# A helical minibinder on a pitcher plant GAT domain

A lone tryptophan marks one end of this binding site, a mostly helical surface mixing nonpolar side chains with amides and acids. The target is a GAT domain-containing protein from Nepenthes gracilis, possibly just one domain of it.

Target sequence: MQASVGMPINALRRLDETTASEVESSSIESMRNVMDLLANMLQAIDPKNHMAVKDKVIVDLIDRCRANQTKLMQMLTTTVDEGLLALGLELNDALQCALDKHDAIRFVLSVGHAWML

Starting binder, 91 residues: MNADKMTKKELVEALADALQIKSTLKHQVYSPAGDIFILEKLIKNSGGEDKEELKAQLESTEEEHDILMEQMIATIEEEAEIKEALEKIIN

Here is the predicted structure of the unmutated complex.
Amino acid sequence: MQASVGMPINALRRLDETTASEVESSSIESMRNVMDLLANMLQAIDPKNHMAVKDKVIVDLIDRCRANQTKLMQMLTTTVDEGLLALGLELNDALQCALDKHDAIRFVLSVGHAWML
Amino acid sequence: MNADKMTKKELVEALADALQIKSTLKHQVYSPAGDIFILEKLIKNSGGEDKEELKAQLESTEEEHDILMEQMIATIEEEAEIKEALEKIIN
């Protein structure tokens, strides 16, 4: 029987878990970058011009942040890394805050439009 | 409900469910919130018999809004309980 060149099973399992944690950490960092960009753009919106919230880039970032929140929570149900769990929960709170800010601006715009009709 | 006896996986799953319920409630709240704003403007500008009907609609809509807000507050409290239990596990 020809044995493959490689590590014992325990070492292979440990390497696999480390790689999964690194992928999860990289994913969280990427999600945070998208959320930060959205938050910065929302903060830059002129208070007198709520129509800016309909900007194509902002709409795209919102869609990506909503999808990322779903993926984040799925990842957190299976992660074994408590540090990643803590960072992920903090990111989720930040995501909710940014999405809530967007939704509040859209609500104000929606009510203002209805009033002028 | 009994967050102290739940596993880490169960707590994260419960948190995801609570966040989804809260998101649904937030979107449901916007409808009566917008209606209240419009009804208040219509009542202010009304000078006729329909003013009392508009006030009745406003009161009914405010009741709907209050119910949804109570449900959202309960969900927020559940979310906090789950997060507290998760913090104990992590620390």

All structures and binding effects here are computed estimates, not measurements. Each trial alters the best binder so far, called the reference, and its changes are discarded unless stated otherwise.

## The two helices and their ends

If I89V/I90E is introduced, the prediction is a large impairment of binding. Ile90, near the end of the binder's second helix, rests on the target's Leu85 and Ala86, while its neighbor Ile89 only grazes the target's Glu82. The variant has no reliable pose, plausibly because a carboxylate suits this nonpolar patch poorly.

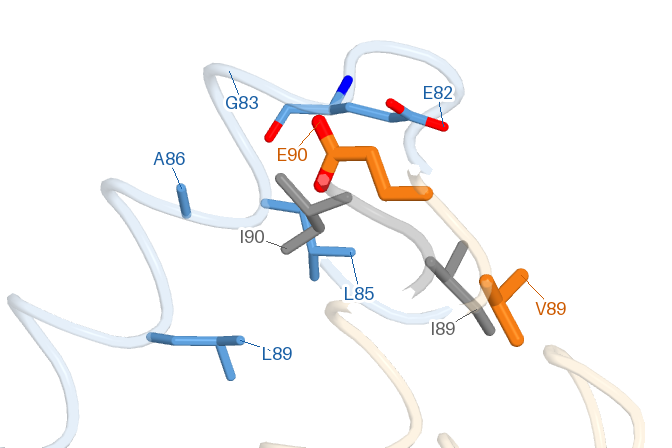
I89V/I90E laid onto the earlier pose near Glu82, Leu85 and Ala86, with old side chains gray, new ones orange and target residues blue. Each close-up shows one of several predicted models, with close polar atoms joined by dashes; the description keeps to bonds found in a majority of the models.

With E79W, predicted binding deteriorates relative to the reference. The binder's Glu79 lies near the target's Asp93, so removing its charge might relieve repulsion. Yet tryptophan leaves the pose uncertain, and the contacts do not reveal why.

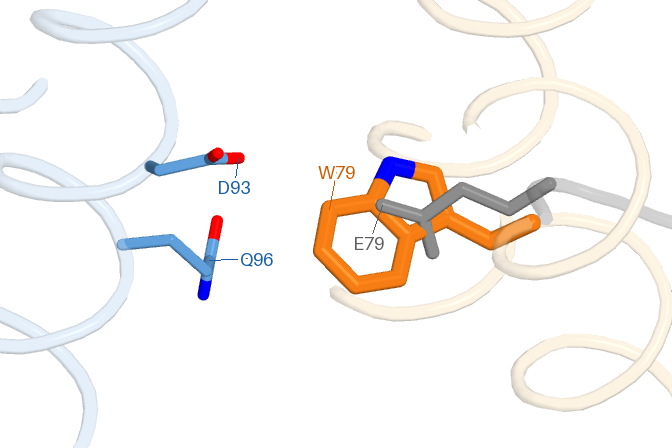
E79W beside the target's Asp93 and Gln96.

For V12I/F37I/I90T, computed affinity is greatly diminished, with no dependable pose. In the reference's first helix, Val12 meets the target's Leu76 and Thr77, and Phe37 meets its Val111. Both are reshaped as position 90 turns smaller and more polar, so the blame cannot be divided.

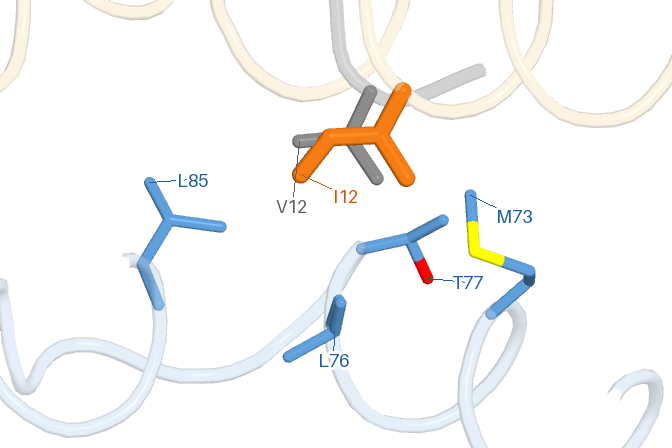
V12I among the target's Met73, Leu76, Thr77 and Leu85.

Modelled engagement of the target wanes with K26N/A33Y/I90L. Binder position 26 trades a salt bridge to Asp100 for a hydrogen bond to Asp103. Tyr33 keeps alanine's contact with the target's Phe107, and Leu90 lies against Glu82 and Leu85, leaving Ala86. New contacts around the target's Trp115 apparently fail to compensate.

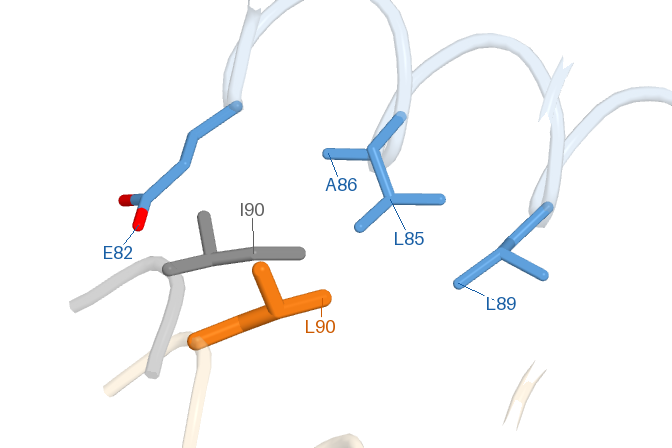
I90L near the target's Glu82, Leu85 and Ala86.

Introducing L19A/K83E/L86M brings a severe predicted impairment and an unresolved pose. Alanine shortens a side chain that rested on the target's Met73, while methionine replaces a leucine skimming its Leu85 and Leu89. Glu83 puts an acid where lysine paired with the target's Asp93, making repulsion a likely contributor.

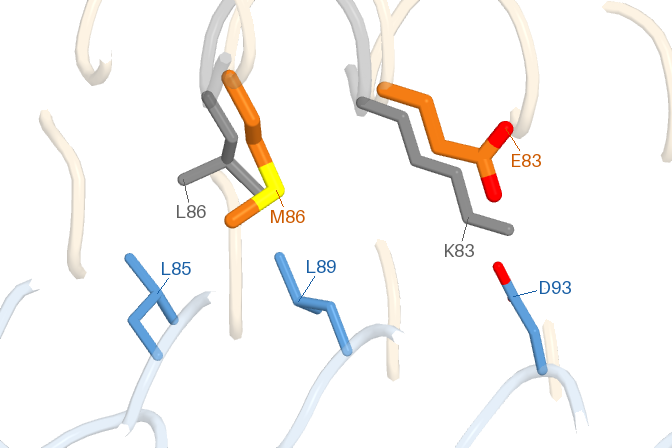
K83E and L86M opposite the target's Leu85, Leu89 and Asp93.

## Along the first helix

Under V12P/G34F, expected binding deteriorates sharply, and the binder cannot be placed reliably. Proline may distort the helix where Val12 meets the target's Leu76 and Thr77. Phenylalanine may also crowd the spot where Gly34 brushes its Phe107 and Val111.

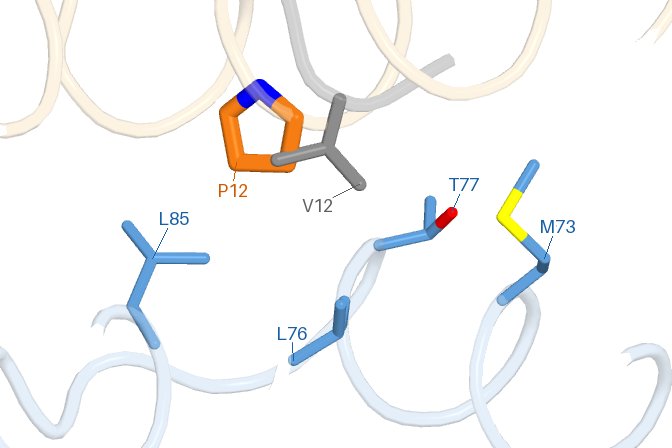
V12P near the target's Leu76 and Thr77.

For S23N/F37V, predicted affinity improves, and this variant becomes the reference. The binder's Ser23 had no lasting partner, whereas the longer asparagine hydrogen-bonds to the target's Gln96. Val37 preserves phenylalanine's contact with Val111. The amide pairing is a plausible source of the gain, although neither change is tested alone.

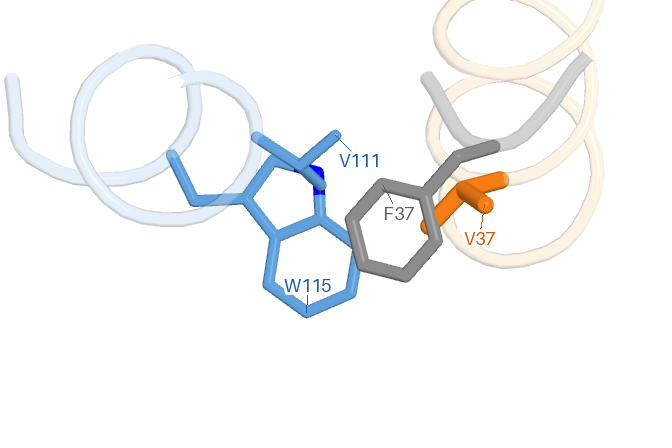
F37V beside the target's Val111 and Trp115.

Computed engagement persists essentially unchanged with G34V. Valine settles against the target's Ser110, and the binder's Tyr30 exchanges packing on Asp103 for a hydrogen bond to its backbone. Leu19 and Val37 lose the target's Met73 and Val111, respectively, so gains and losses seem to cancel. Glycine stays.

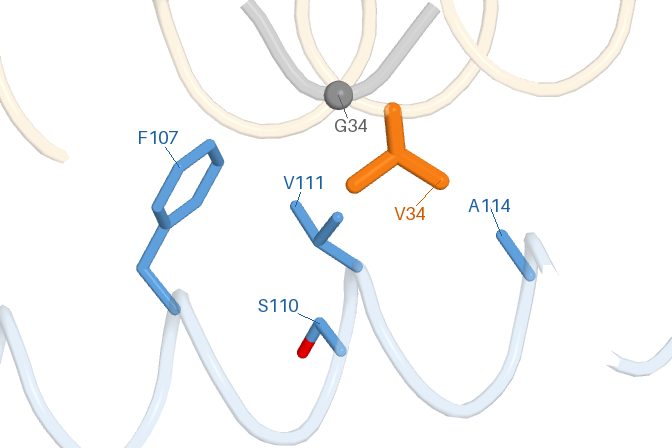
G34V near the target's Phe107, Ser110 and Val111.

If E13Y/L86Q is introduced, binding is predicted to suffer heavily, and no trustworthy pose emerges. A bulky ring replaces the glutamate lying against the target's Thr77, and an amide replaces the leucine near its Leu89. Crowding or lost nonpolar surface could be responsible.

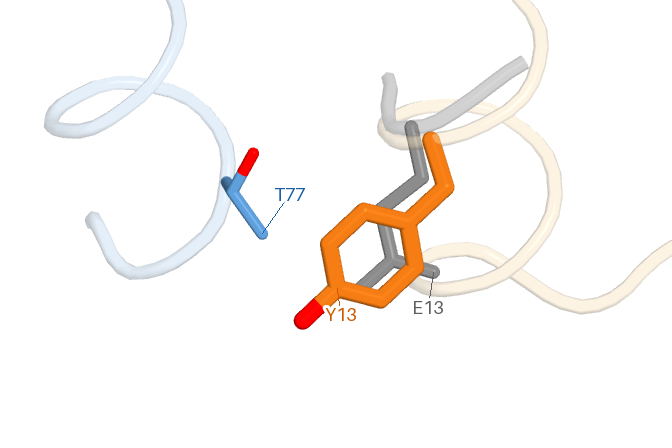
E13Y laid onto the earlier pose beside the target's Thr77.

With V37Q/I90T, modelled binding falls far below the reference. Gln37 loses the target's Val111, and Thr90 keeps Leu85 but loses Ala86. The binder shifts, giving up its Ala33 contact with Phe107 and its Lys41 contact with Trp115. Making both ends more polar probably loosens their hold on nonpolar surfaces.

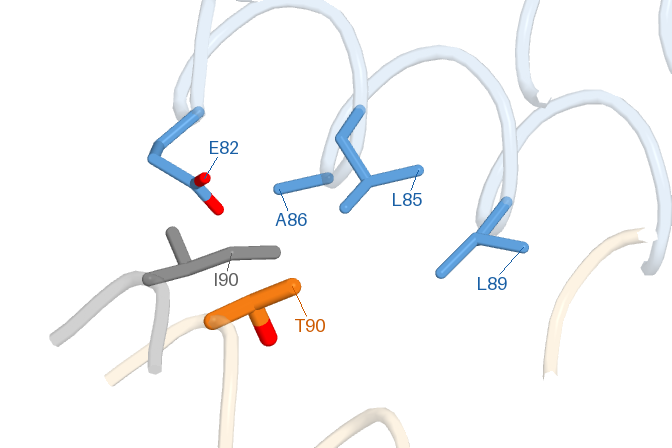
I90T near the target's Leu85 and Ala86.

## Opposite Asp100 and Asp103

Predicted affinity improves with K22Y/A33G/I38L, which becomes the reference. The binder's Lys22 scarcely reached Gln96, but Tyr22 lies against the target's Asp100 and hydrogen-bonds to it, as a ring bearing a hydroxyl can. Gly33 gives up the target's Phe107, and Leu38 its Ala114. The pose shifts, shedding further contacts with Val111 and Trp115. Tyrosine is the likeliest contributor, though it is not isolated.

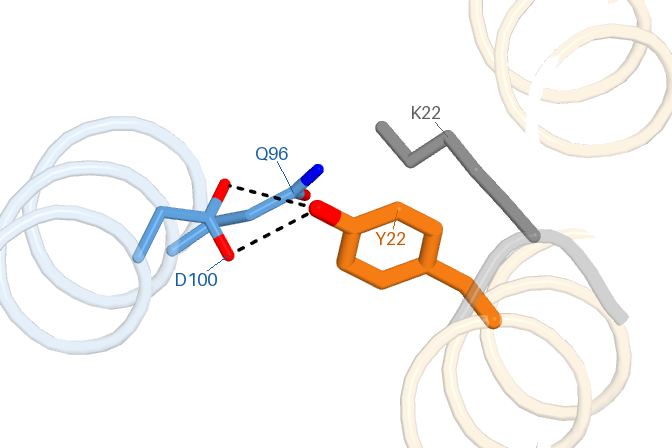
K22Y beside the target's Gln96 and Asp100.

Expected engagement wanes steeply with K8V/V12T/K26Y. The reference's Lys8 forms a salt bridge with the target's Glu82, and Lys26 now bridges to Asp100 and Asp103. All these pairings disappear, although Tyr26 finds the target's Arg66, Asp103 and Phe107, and Thr12 keeps valine's partners. The binder moves, and Tyr22 leaves Asp100 for Asp103. Extra packing seems a poor substitute for complementary charge.

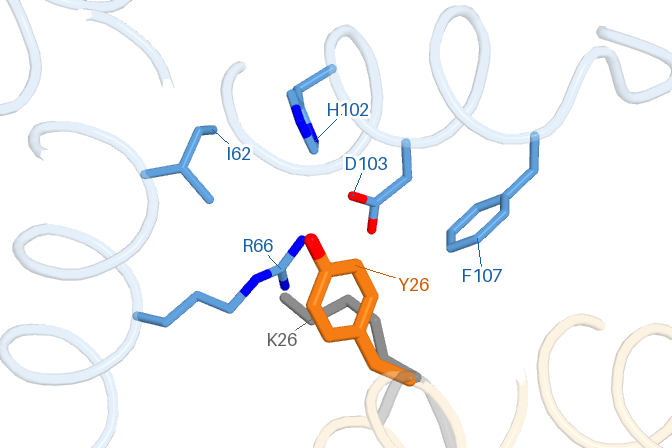
K26Y near the target's Arg66, Asp103 and Phe107, with the old binder laid onto the new pose.

If L38I is introduced, the predicted verdict is no appreciable change. Neither side chain holds steady contact with the target, and leucine stays. This reversal suggests that I38L contributed little to the earlier gain.

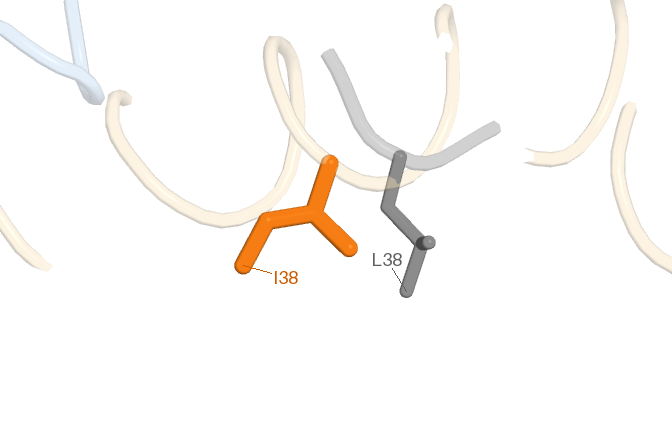
L38I, with no target residue close enough to draw.

With K26H/E79I, computed binding deteriorates greatly. His26 touches the target's Asp100, Asp103 and Trp115 and hydrogen-bonds to Asp103, but the largely neutral ring forms no salt bridge. Lost charge is again a reasonable suspect. Position 79 has no steady partner before or after, yet may act indirectly, since the binder's Leu86 also loses the target's Leu89.

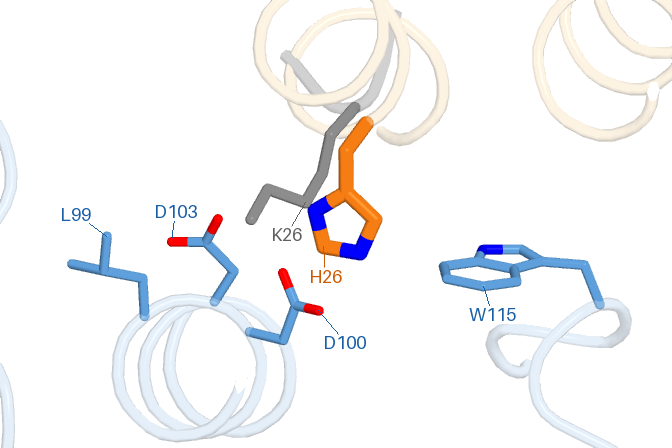
K26H near the target's Asp100, Asp103 and Trp115.

## The central amides and their surroundings

For L19Q, predicted affinity improves, and the change is carried forward. The binder's leucine rested on Met73, whereas glutamine lies against the target's Gln69 and hydrogen-bonds to both Gln69 and Asn92. Tyr30 also regains the target's Asp103. This single change earns the credit, probably because an amide can both donate and accept hydrogen bonds among these polar neighbors.

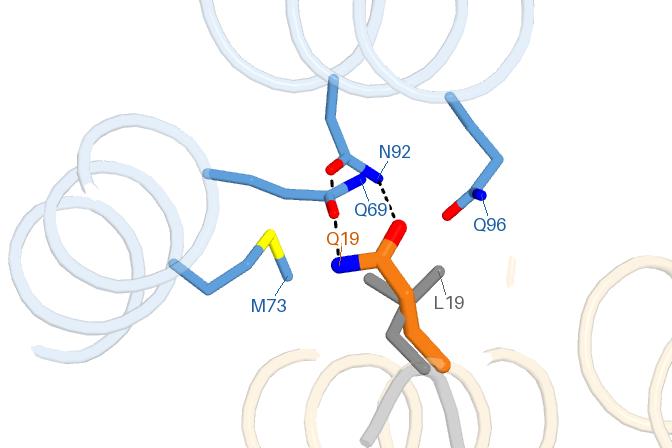
L19Q among the target's Gln69, Met73, Asn92 and Gln96.

Modelled engagement drops drastically with Y22E/K26A/I90S, leaving no credible pose. Glutamate brings negative charge to where tyrosine bonded with the target's Asp100, and alanine removes the lysine paired with Asp100 and Asp103. Serine offers little to cover the target's Leu85 and Ala86. Any of these could hurt.

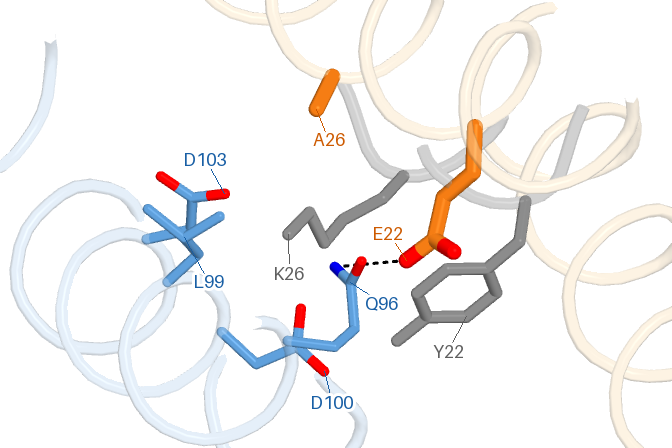
Y22E and K26A opposite the target's Gln96, Asp100 and Asp103.

Introducing K83Y/I90Q gives a large predicted impairment. Tyr83 meets the target's Leu89 and hydrogen-bonds to Asn92 but forfeits the Asp93 salt bridge. Gln90 abandons Leu85 and Ala86, merely brushing Glu82. The pose shifts and the binder's Met69 loses the target's Trp115, suggesting that the second helix has lost its anchorage.

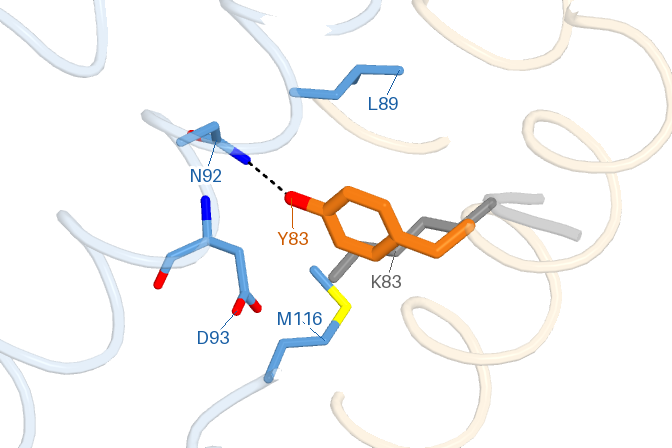
K83Y near the target's Leu89, Asn92 and Asp93.

With A3V/H27L/L38I, expected binding remains about level, and the reference stands. Binder positions 3, in a loop, and 38 have no steady target contact. Leu27, like histidine, only skims the target's Asp103 and Phe107. Elsewhere, Asn23 gains a hydrogen bond to the target's Gln69, perhaps offset by Lys26 approaching its positively charged Arg66.

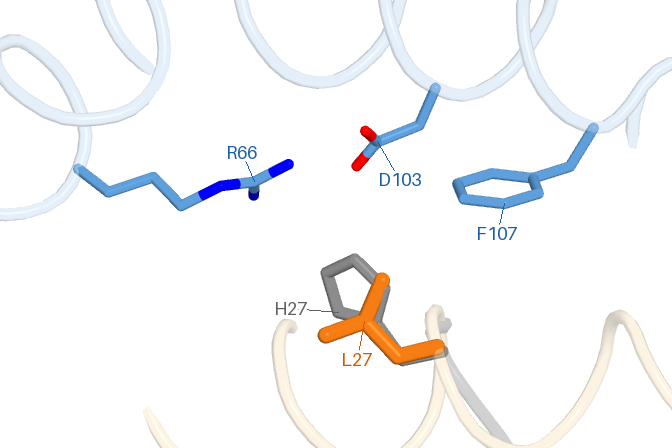
H27L near the target's Arg66, Asp103 and Phe107.

## The interface as a whole

The best design carries L19Q/K22Y/S23N/A33G/F37V/I38L. Its interface is modelled with confidence, and its predicted binding far exceeds that of the starting binder.

Final sequence: MNADKMTKKELVEALADAQQIYNTLKHQVYSPGGDIVLLEKLIKNSGGEDKEELKAQLESTEEEHDILMEQMIATIEEEAEIKEALEKIIN

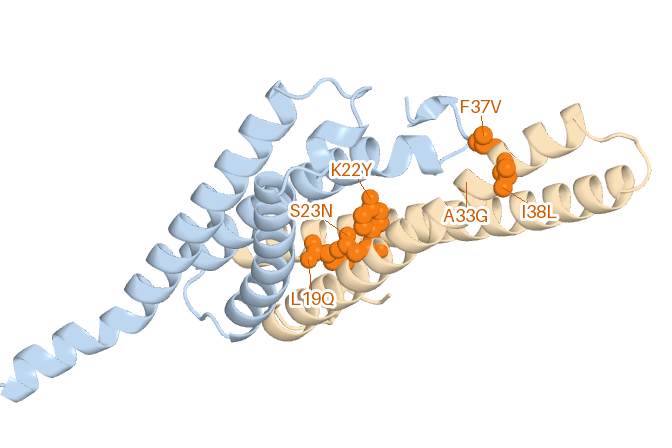
The final complex, with the target pale blue, the binder pale orange and side chains that differ from the start as orange spheres.

The predictions favor nonpolar packing at both ends of a polar center. At one end, binder Val12, Leu15 and Ala16 cover the target's Met73, Leu76 and Thr77, while Leu86 and Ile90 cover its Leu85, Ala86 and Leu89. At the other, binder Tyr30 lies across Phe107, Val111 and Met116, Met69 meets Trp115, and Gly34 makes a backbone hydrogen bond with Ser110.

In the center, they favor hydrogen-bonding side chains on the binder: Gln19 for the target's Gln69 and Asn92, Asn23 for Gln96, and Tyr22 for Asp100. Lysines suit the target's acids, with Lys8 facing Glu82, Lys26 facing Asp100 and Asp103, and Lys83 facing Asp93.

The computed results argue against removing those lysines, placing acids opposite the target's acids, making position 90 polar or putting proline in the first helix. These cautions are inferences, since each rests on changes made in combination.